Editing a minibinder against a Rhodobacterales cupin

The most distinctive residue at this site was a phenylalanine on a beta strand, with a histidine two positions before it and a lysine two positions after. It belonged to the target, a Cupin 2 conserved barrel domain-containing protein from Rhodobacterales.

The target sequence, possibly one domain of the protein: MKVEKRHIRSFRVHPLGFYYLVLSSGEVTRRLHVYSENADFSADNTWHTHEFDLDSNVLAGSIKNYIAEFVPDREANLKEFSVTYDDGRSILHETGRLGAISEVVNFTCGAGQHYFIKAGTIHRAKNMDSRCVTHVRMRHQGQKIFSYGSEESPFLRRQVSDTESSEIFEILRENDLIAF

The starting 69-residue minibinder: VLIQAGNSYVQPPIVNVDEDDEDDEEAEEASVDEVLAIRESAGLPPVSRDEIRKEYREQKKKLRRIRAQ

Backbone model:
Amino acid sequence: MKVEKRHIRSFRVHPLGFYYLVLSSGEVTRRLHVYSENADFSADNTWHTHEFDLDSNVLAGSIKNYIAEFVPDREANLKEFSVTYDDGRSILHETGRLGAISEVVNFTCGAGQHYFIKAGTIHRAKNMDSRCVTHVRMRHQGQKIFSYGSEESPFLRRQVSDTESSEIFEILRENDLIAF
Amino acid sequence: VLIQAGNSYVQPPIVNVDEDDEDDEEAEEASVDEVLAIRESAGLPPVSRDEIRKEYREQKKKLRRIRAQ
């Protein structure tokens, strides 16, 4: 896989602290995810589910995935939210459930490795290297989306700045992912 | 339940640890088929069905131990 240089400016910022480029859309949406040393989780809502099956190949660096369960408990402090999307904006609605996250398993994938996480699974991810690139296939399943933690305002997935574009280019070039 | 097969970590469709042993055989083969299909769609080389069966059984044992506690 290679990215054409002219497409670097089409990357957008994701609320979970990575840059992404949509390569194709349809029944399966393909994206390229780029993590930098400054791409950290920006919100308390790191535990979440997807409506799609997450099918990912690690092209560079490494990423740690965590899979968990939500344990309902009226005496606990962690709020469950349902999530809807409106033109790329996340909107969070309290479900009324309180509880705790119980981690079930974690695993780390490096370059050349692959992982698949079923739609509806509570998970989070963290780049373990300062520079990480994944090729993600999202098989849409229409599952209801949940997020766990504090309420966050809707996030606008803006286009990357010139500085961010240069950083993305260097990460991709270093890993032989640029088409000239 | 997480199946590691070669260079891939796959969470298959539902693994039902509460079913009878005979239903387990059907569920096991369905999970093996799904892991192979997922690997193929990701452009990965095939792995042996026996490797996947072994990992499925190990993960099922782990889940049963967790539930027994």
């Amino acid at each position: 896989m290679k990215v054409e240089k002219r497409h670097i400016r089409s990357f957008r910022v994701h609320p979970l602290g990575f840059y992404y480029l949509v390569l194709s859309s349809g029944e399966v949406t393909r994206r390229l995810h780029v993590y930098s040393e400054n791409a950290d989780f920006s919100a308390d809502n790191t535990w979440h589910t997807h409506e799609f099956d997450l099918d990912s190949n690690v092209l560079a660096g490494s990423i740690k995935n965590y899979i968990a369960e939500f344990v309902p408990d009226r005496e606990a402090n962690l709020k469950e939210f349902s999530v809807t999307y409106d033109d790329g904006r996340s909107i969070l609605h309290e479900t009324g459930r309180l509880g705790a996250i119980s981690e079930v398993v974690n695993f780390t994938c490096g370059a050349g490795q692959h992982y698949f996480i079923k739609a509806g699974t509570i998970h989070r991810a963290k780049n373990m290297d300062s520079r990480c690139v994944t090729h993600v296939r999202m098989r849409h399943q229409g599952q209801k989306i949940f997020s766990y933690g504090s309420e966050e305002s809707p996030f606008l997935r803006r286009q990357v700045s010139d500085t961010e574009s240069s950083e993305i280019f260097e990460i991709l070039r270093e890993n032989d992912l640029i088409a000239f | 339940v997480l199946i590691q097969a070669g260079n891939s970590y796959v969470q298959p469709p539902i693994v039902n640890v509460d079913e009878d042993d005979e239903d387990d055989e059907e569920a096991e083969e369905a999970s093996v088929d799904e892991v192979l299909a997922i690997r193929e769609s990701a452009g990965l080389p095939p792995v042996s069905r026996d490797e996947i069966r072994k990992e499925y059984r190990e993960q099922k044992k782990k889940l049963r131990r967790i539930r027994a506690q």

All structures and binding outcomes here were computed predictions, not measurements. Each mutant was compared with the parent sequence, meaning the best design up to that point.

The mutant with N to G at position 7 was expected to bind more weakly than the parent sequence and was dropped. Neither version could be placed reliably on the target, so no contacts explained the result at this binder loop position.

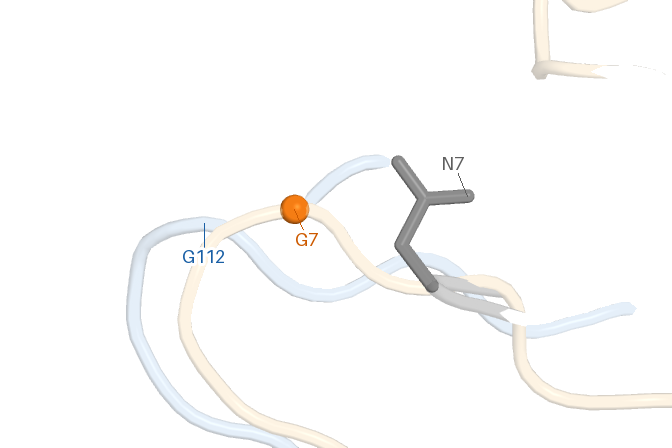
N to G at position 7 near target G112, with the old side chain gray, the new one orange and target residues blue. Each close-up shows one of several predicted models, with close polar atoms joined by dashes; only those that persist from model to model count as bonds in the text.

With Y to N at position 9, the prediction was that binding would be compromised. The edit replaced an aromatic ring on the binder's second strand with a small polar amide, but both placements were again too uncertain to interpret. The tyrosine stayed.

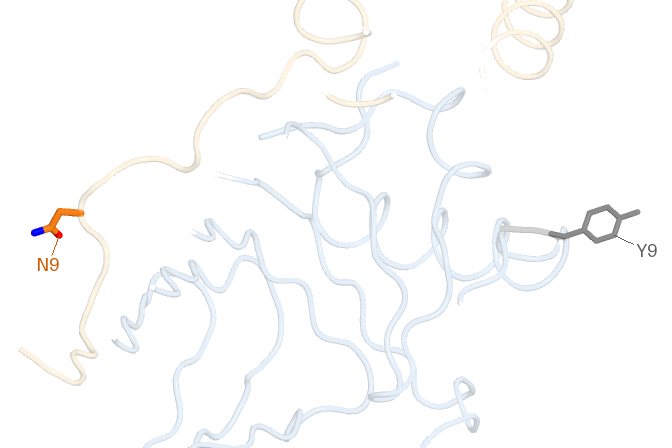
Y to N at position 9, with no target residue near enough to draw.

The predicted effect of P to L at position 12 was strongly positive, and this mutant became the parent sequence. The binder now had a well-defined placement, with its second strand hydrogen-bonded to the backbone of target H114, F116 and K118. The leucine itself only grazed target F116 and K118, so much of the gain may have come from removing proline, which lacks a backbone NH and fits poorly in a regular strand.

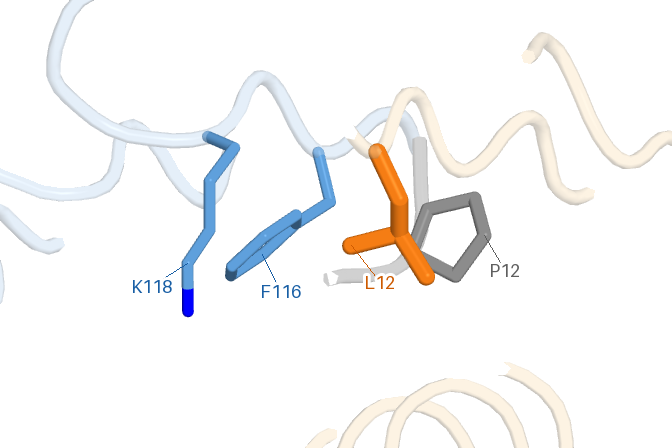
P to L at position 12, with target F116 and K118.

Next came Y to N at position 9 together with L to M at position 44; modelled binding dropped sharply, and both were discarded. Binder Y9 had rested against target F107 and C109 while its backbone paired with H114 and F116, and binder L44, in a loop, had touched target H114. The mutant had no dependable placement. Losing the ring was a plausible cause, though the methionine could have contributed.

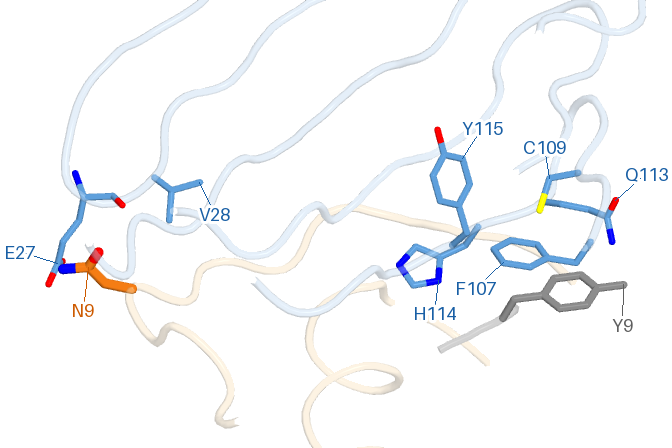
Y to N at position 9, with target residues including F107, C109, H114 and Y115.

For L to I at position 44, the computed affinity improved, and the edit was carried forward. Both side chains lay against target H114, and the contact changes appeared along the binder's strand. Binder Y9 gained contact with target Y115, binder L12 settled against target F116, and binder Q11 reached target I117 while giving up T121 and a hydrogen bond to the K118 backbone. The beta-branched isoleucine may have shifted the binder toward a closer hydrophobic fit.

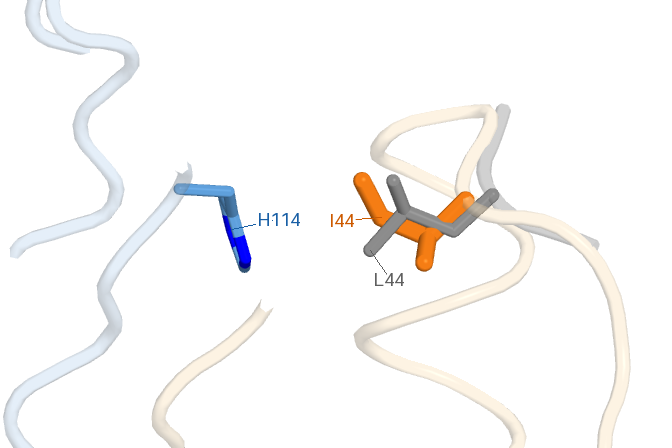
L to I at position 44, beside target H114.

The mutant with R to D at position 67 was expected to bind more weakly than the parent sequence. The arginine, on the binder's second helix, had formed a salt bridge with target E69, whereas aspartate put a negative charge beside that glutamate. Repulsion was the likely cause, and other contacts slipped too, including binder L12 with target F116 and binder L63 with target V104. The arginine was retained.

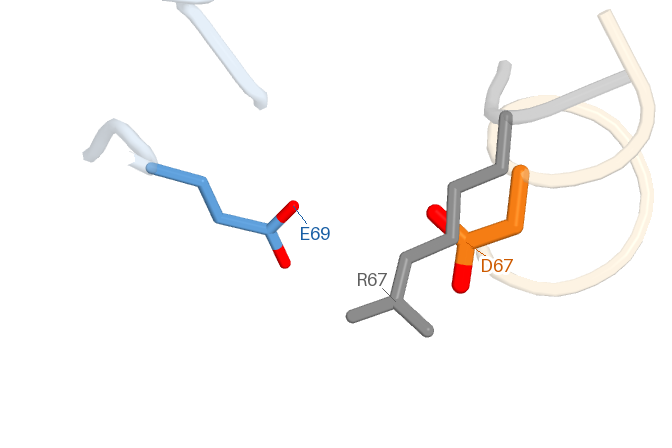
R to D at position 67, beside target E69.

With Q to Y at position 11 and A to H at position 42, the prediction was that binding would improve, and both entered the parent sequence. Binder Y11 kept the glutamine's backbone pairing with target F116 and K118 and its contact with I67, but lay against V105 and T121 in place of I117. On the binder's first helix, H42 kept the alanine's contact with target H114 and added a hydrogen bond to target D55. A broad ring suits a largely hydrophobic patch, and histidine suits a carboxylate, but this mutant could not separate their contributions.

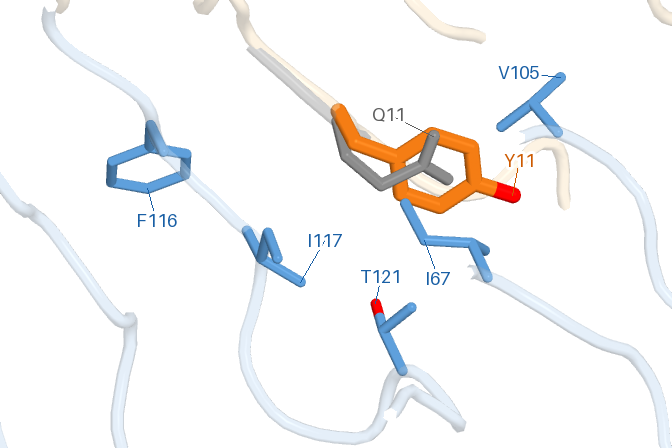
Q to Y at position 11, with target I67, V105, F116, I117 and T121.

The predicted effect of Y to S at position 9 was strongly negative, so it was not kept. The tyrosine had covered target F107, C109 and Y115, and with serine the binder could no longer be positioned with any certainty. Serine offers a hydroxyl and the same backbone groups, which suggested that the ring was what mattered, consistent with the asparagine results.

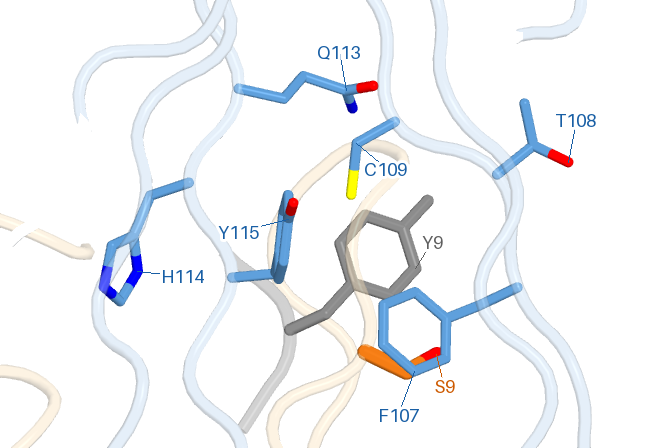
Y to S at position 9, with target residues including F107, C109 and Y115.

S to T at position 8 was tried with E to D at position 34; modelled binding fell steeply, and neither was adopted. On the binder's strand, threonine still touched target H114 but lacked the serine's hydrogen bond to it. On the first helix, aspartate lost the glutamate's salt bridge to target K118, probably because it is one carbon shorter. Either loss, or both, could have been responsible.

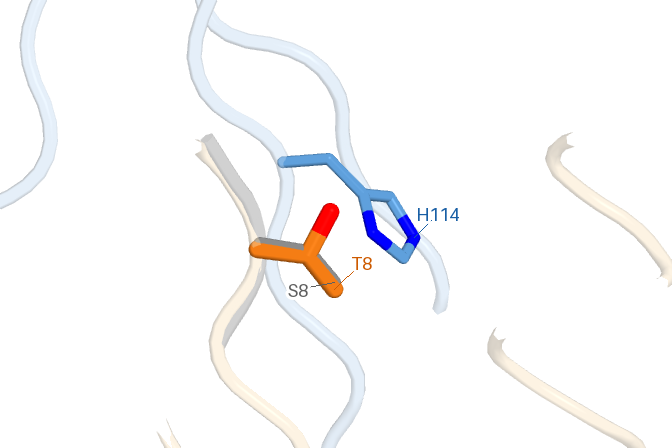
S to T at position 8, beside target H114.

For L to F at position 12 combined with I to V at position 66, the computed affinity declined greatly, and the parent sequence stood. Phenylalanine met target F116 and K118, as leucine had. On the binder's second helix, I66 had leaned on target V104, while the smaller valine only brushed target S102. The damage could not be assigned to either edit from this pair alone.

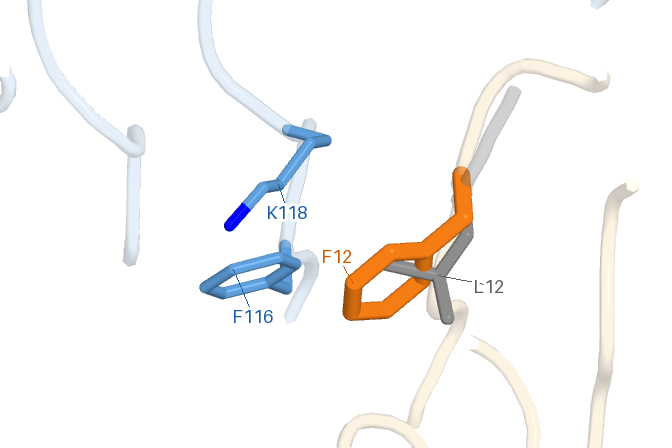
L to F at position 12, with target F116 and K118.

The reversion of Y to Q at position 11 was expected to bind more weakly than the parent sequence. Glutamine preserved the backbone pairing and returned to target I117, but gave up V105 and T121, and a new contact between binder K62 and target V104 evidently did not compensate. Since binder H42 was still present, this isolated a benefit from the tyrosine, which stayed.

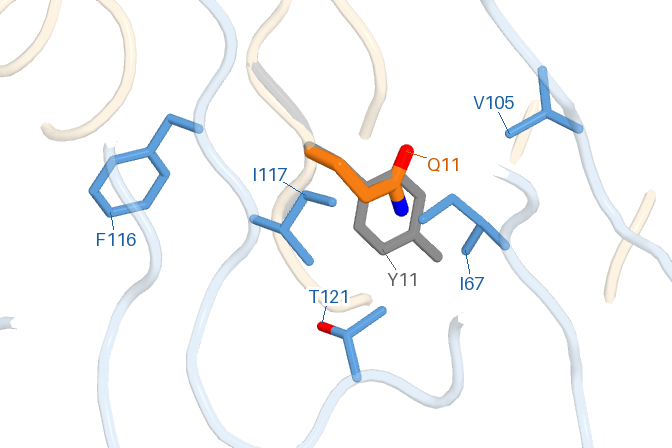
Y to Q at position 11, with target I67, V105, F116, I117 and T121.

With P to Y at position 13, the prediction was that binding would be badly compromised. The proline sat against target K118 in the loop just past the binder's second strand, and the mutant had no reliable placement. Here proline's rigidity may have helped turn the chain, or tyrosine may have been too bulky. The edit was dropped.

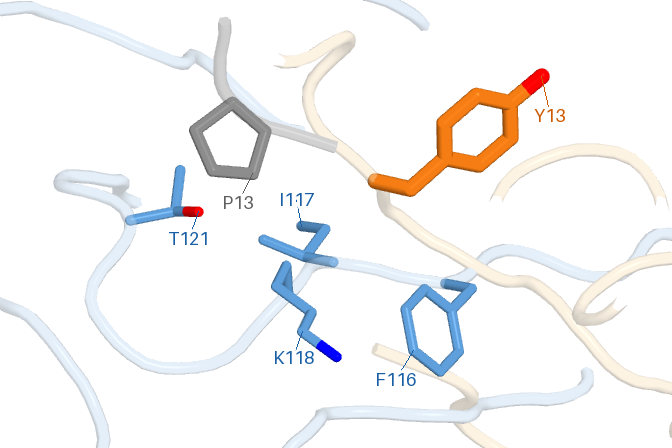
P to Y at position 13, with target F116, I117, K118 and T121.

The predicted effect of V to W at position 10 was strongly negative, and it too was discarded. Valine had sat against target F116 in the middle of the paired strand, whereas tryptophan left the binder's position unresolved. Most likely the indole was too large for the space.

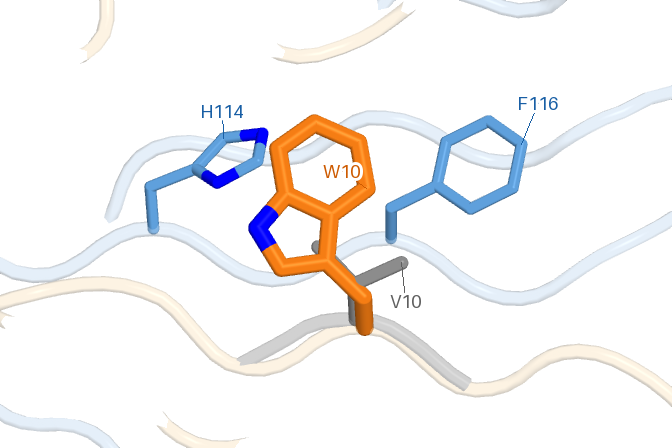
V to W at position 10, with target H114 and F116.

L to F at position 12 was then tried alone; modelled binding dropped sharply, so this edit was harmful even without the valine at position 66. The ring still touched target F116 and K118, but binder I66 lost contact with target V104. Perhaps the extra bulk tilted the binder, although the local contacts did not explain it. Leucine was retained.

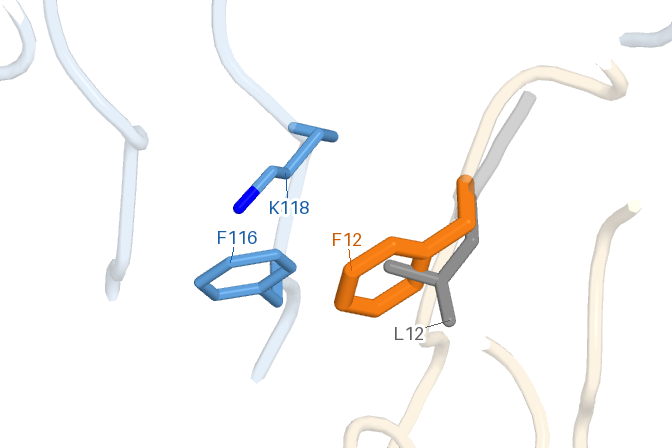
L to F at position 12 as a single edit, with target F116 and K118.

For L to F at position 63, the computed affinity declined greatly, and the edit was rejected. Both side chains reached target V104 from the binder's second helix, so the contacts gave no explanation. A rigid ring may simply have fitted less well.

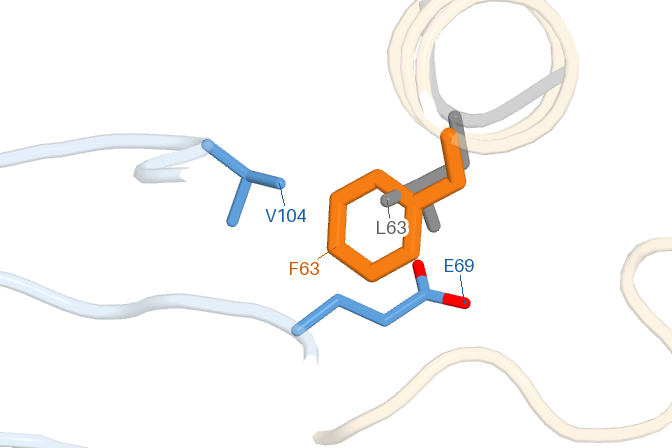
L to F at position 63, with target E69 and V104.

The best design overall carried Q to Y at position 11, P to L at position 12, A to H at position 42 and L to I at position 44. It was predicted to bind far better than the start, with a confidently modelled interface.

Its sequence: VLIQAGNSYVYLPIVNVDEDDEDDEEAEEASVDEVLAIRESHGIPPVSRDEIRKEYREQKKKLRRIRAQ

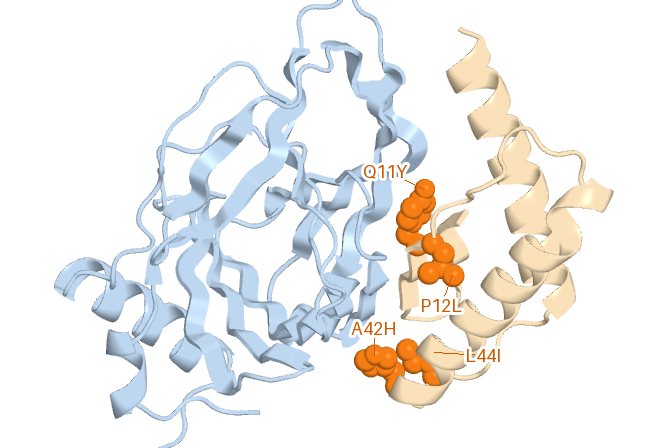
The final complex, with the target pale blue, the binder pale orange and side chains that differ from the start as orange spheres.

Against this target, the predictions favored a binder strand that paired with the backbone from target H114 to K118. Along it, they preferred tyrosine at position 9 over target F107, C109 and Y115, a compact valine at 10 against target F116, tyrosine at 11 over target I67, V105 and T121, and leucine at 12 followed by proline at 13 beside target K118.

Around that strand, the favored design surrounded target H114 with binder S8, H42 and I44, with H42 also reaching target D55, though its separate benefit was not established. Aliphatic binder L63 and I66 covered target V104, while binder E34 and R67 supplied long, oppositely charged partners for target K118 and E69. The predictions disfavored proline at binder position 12, small polar residues at 9, aromatic bulk at 10, 12, 13 or 63, and a negative charge facing target E69.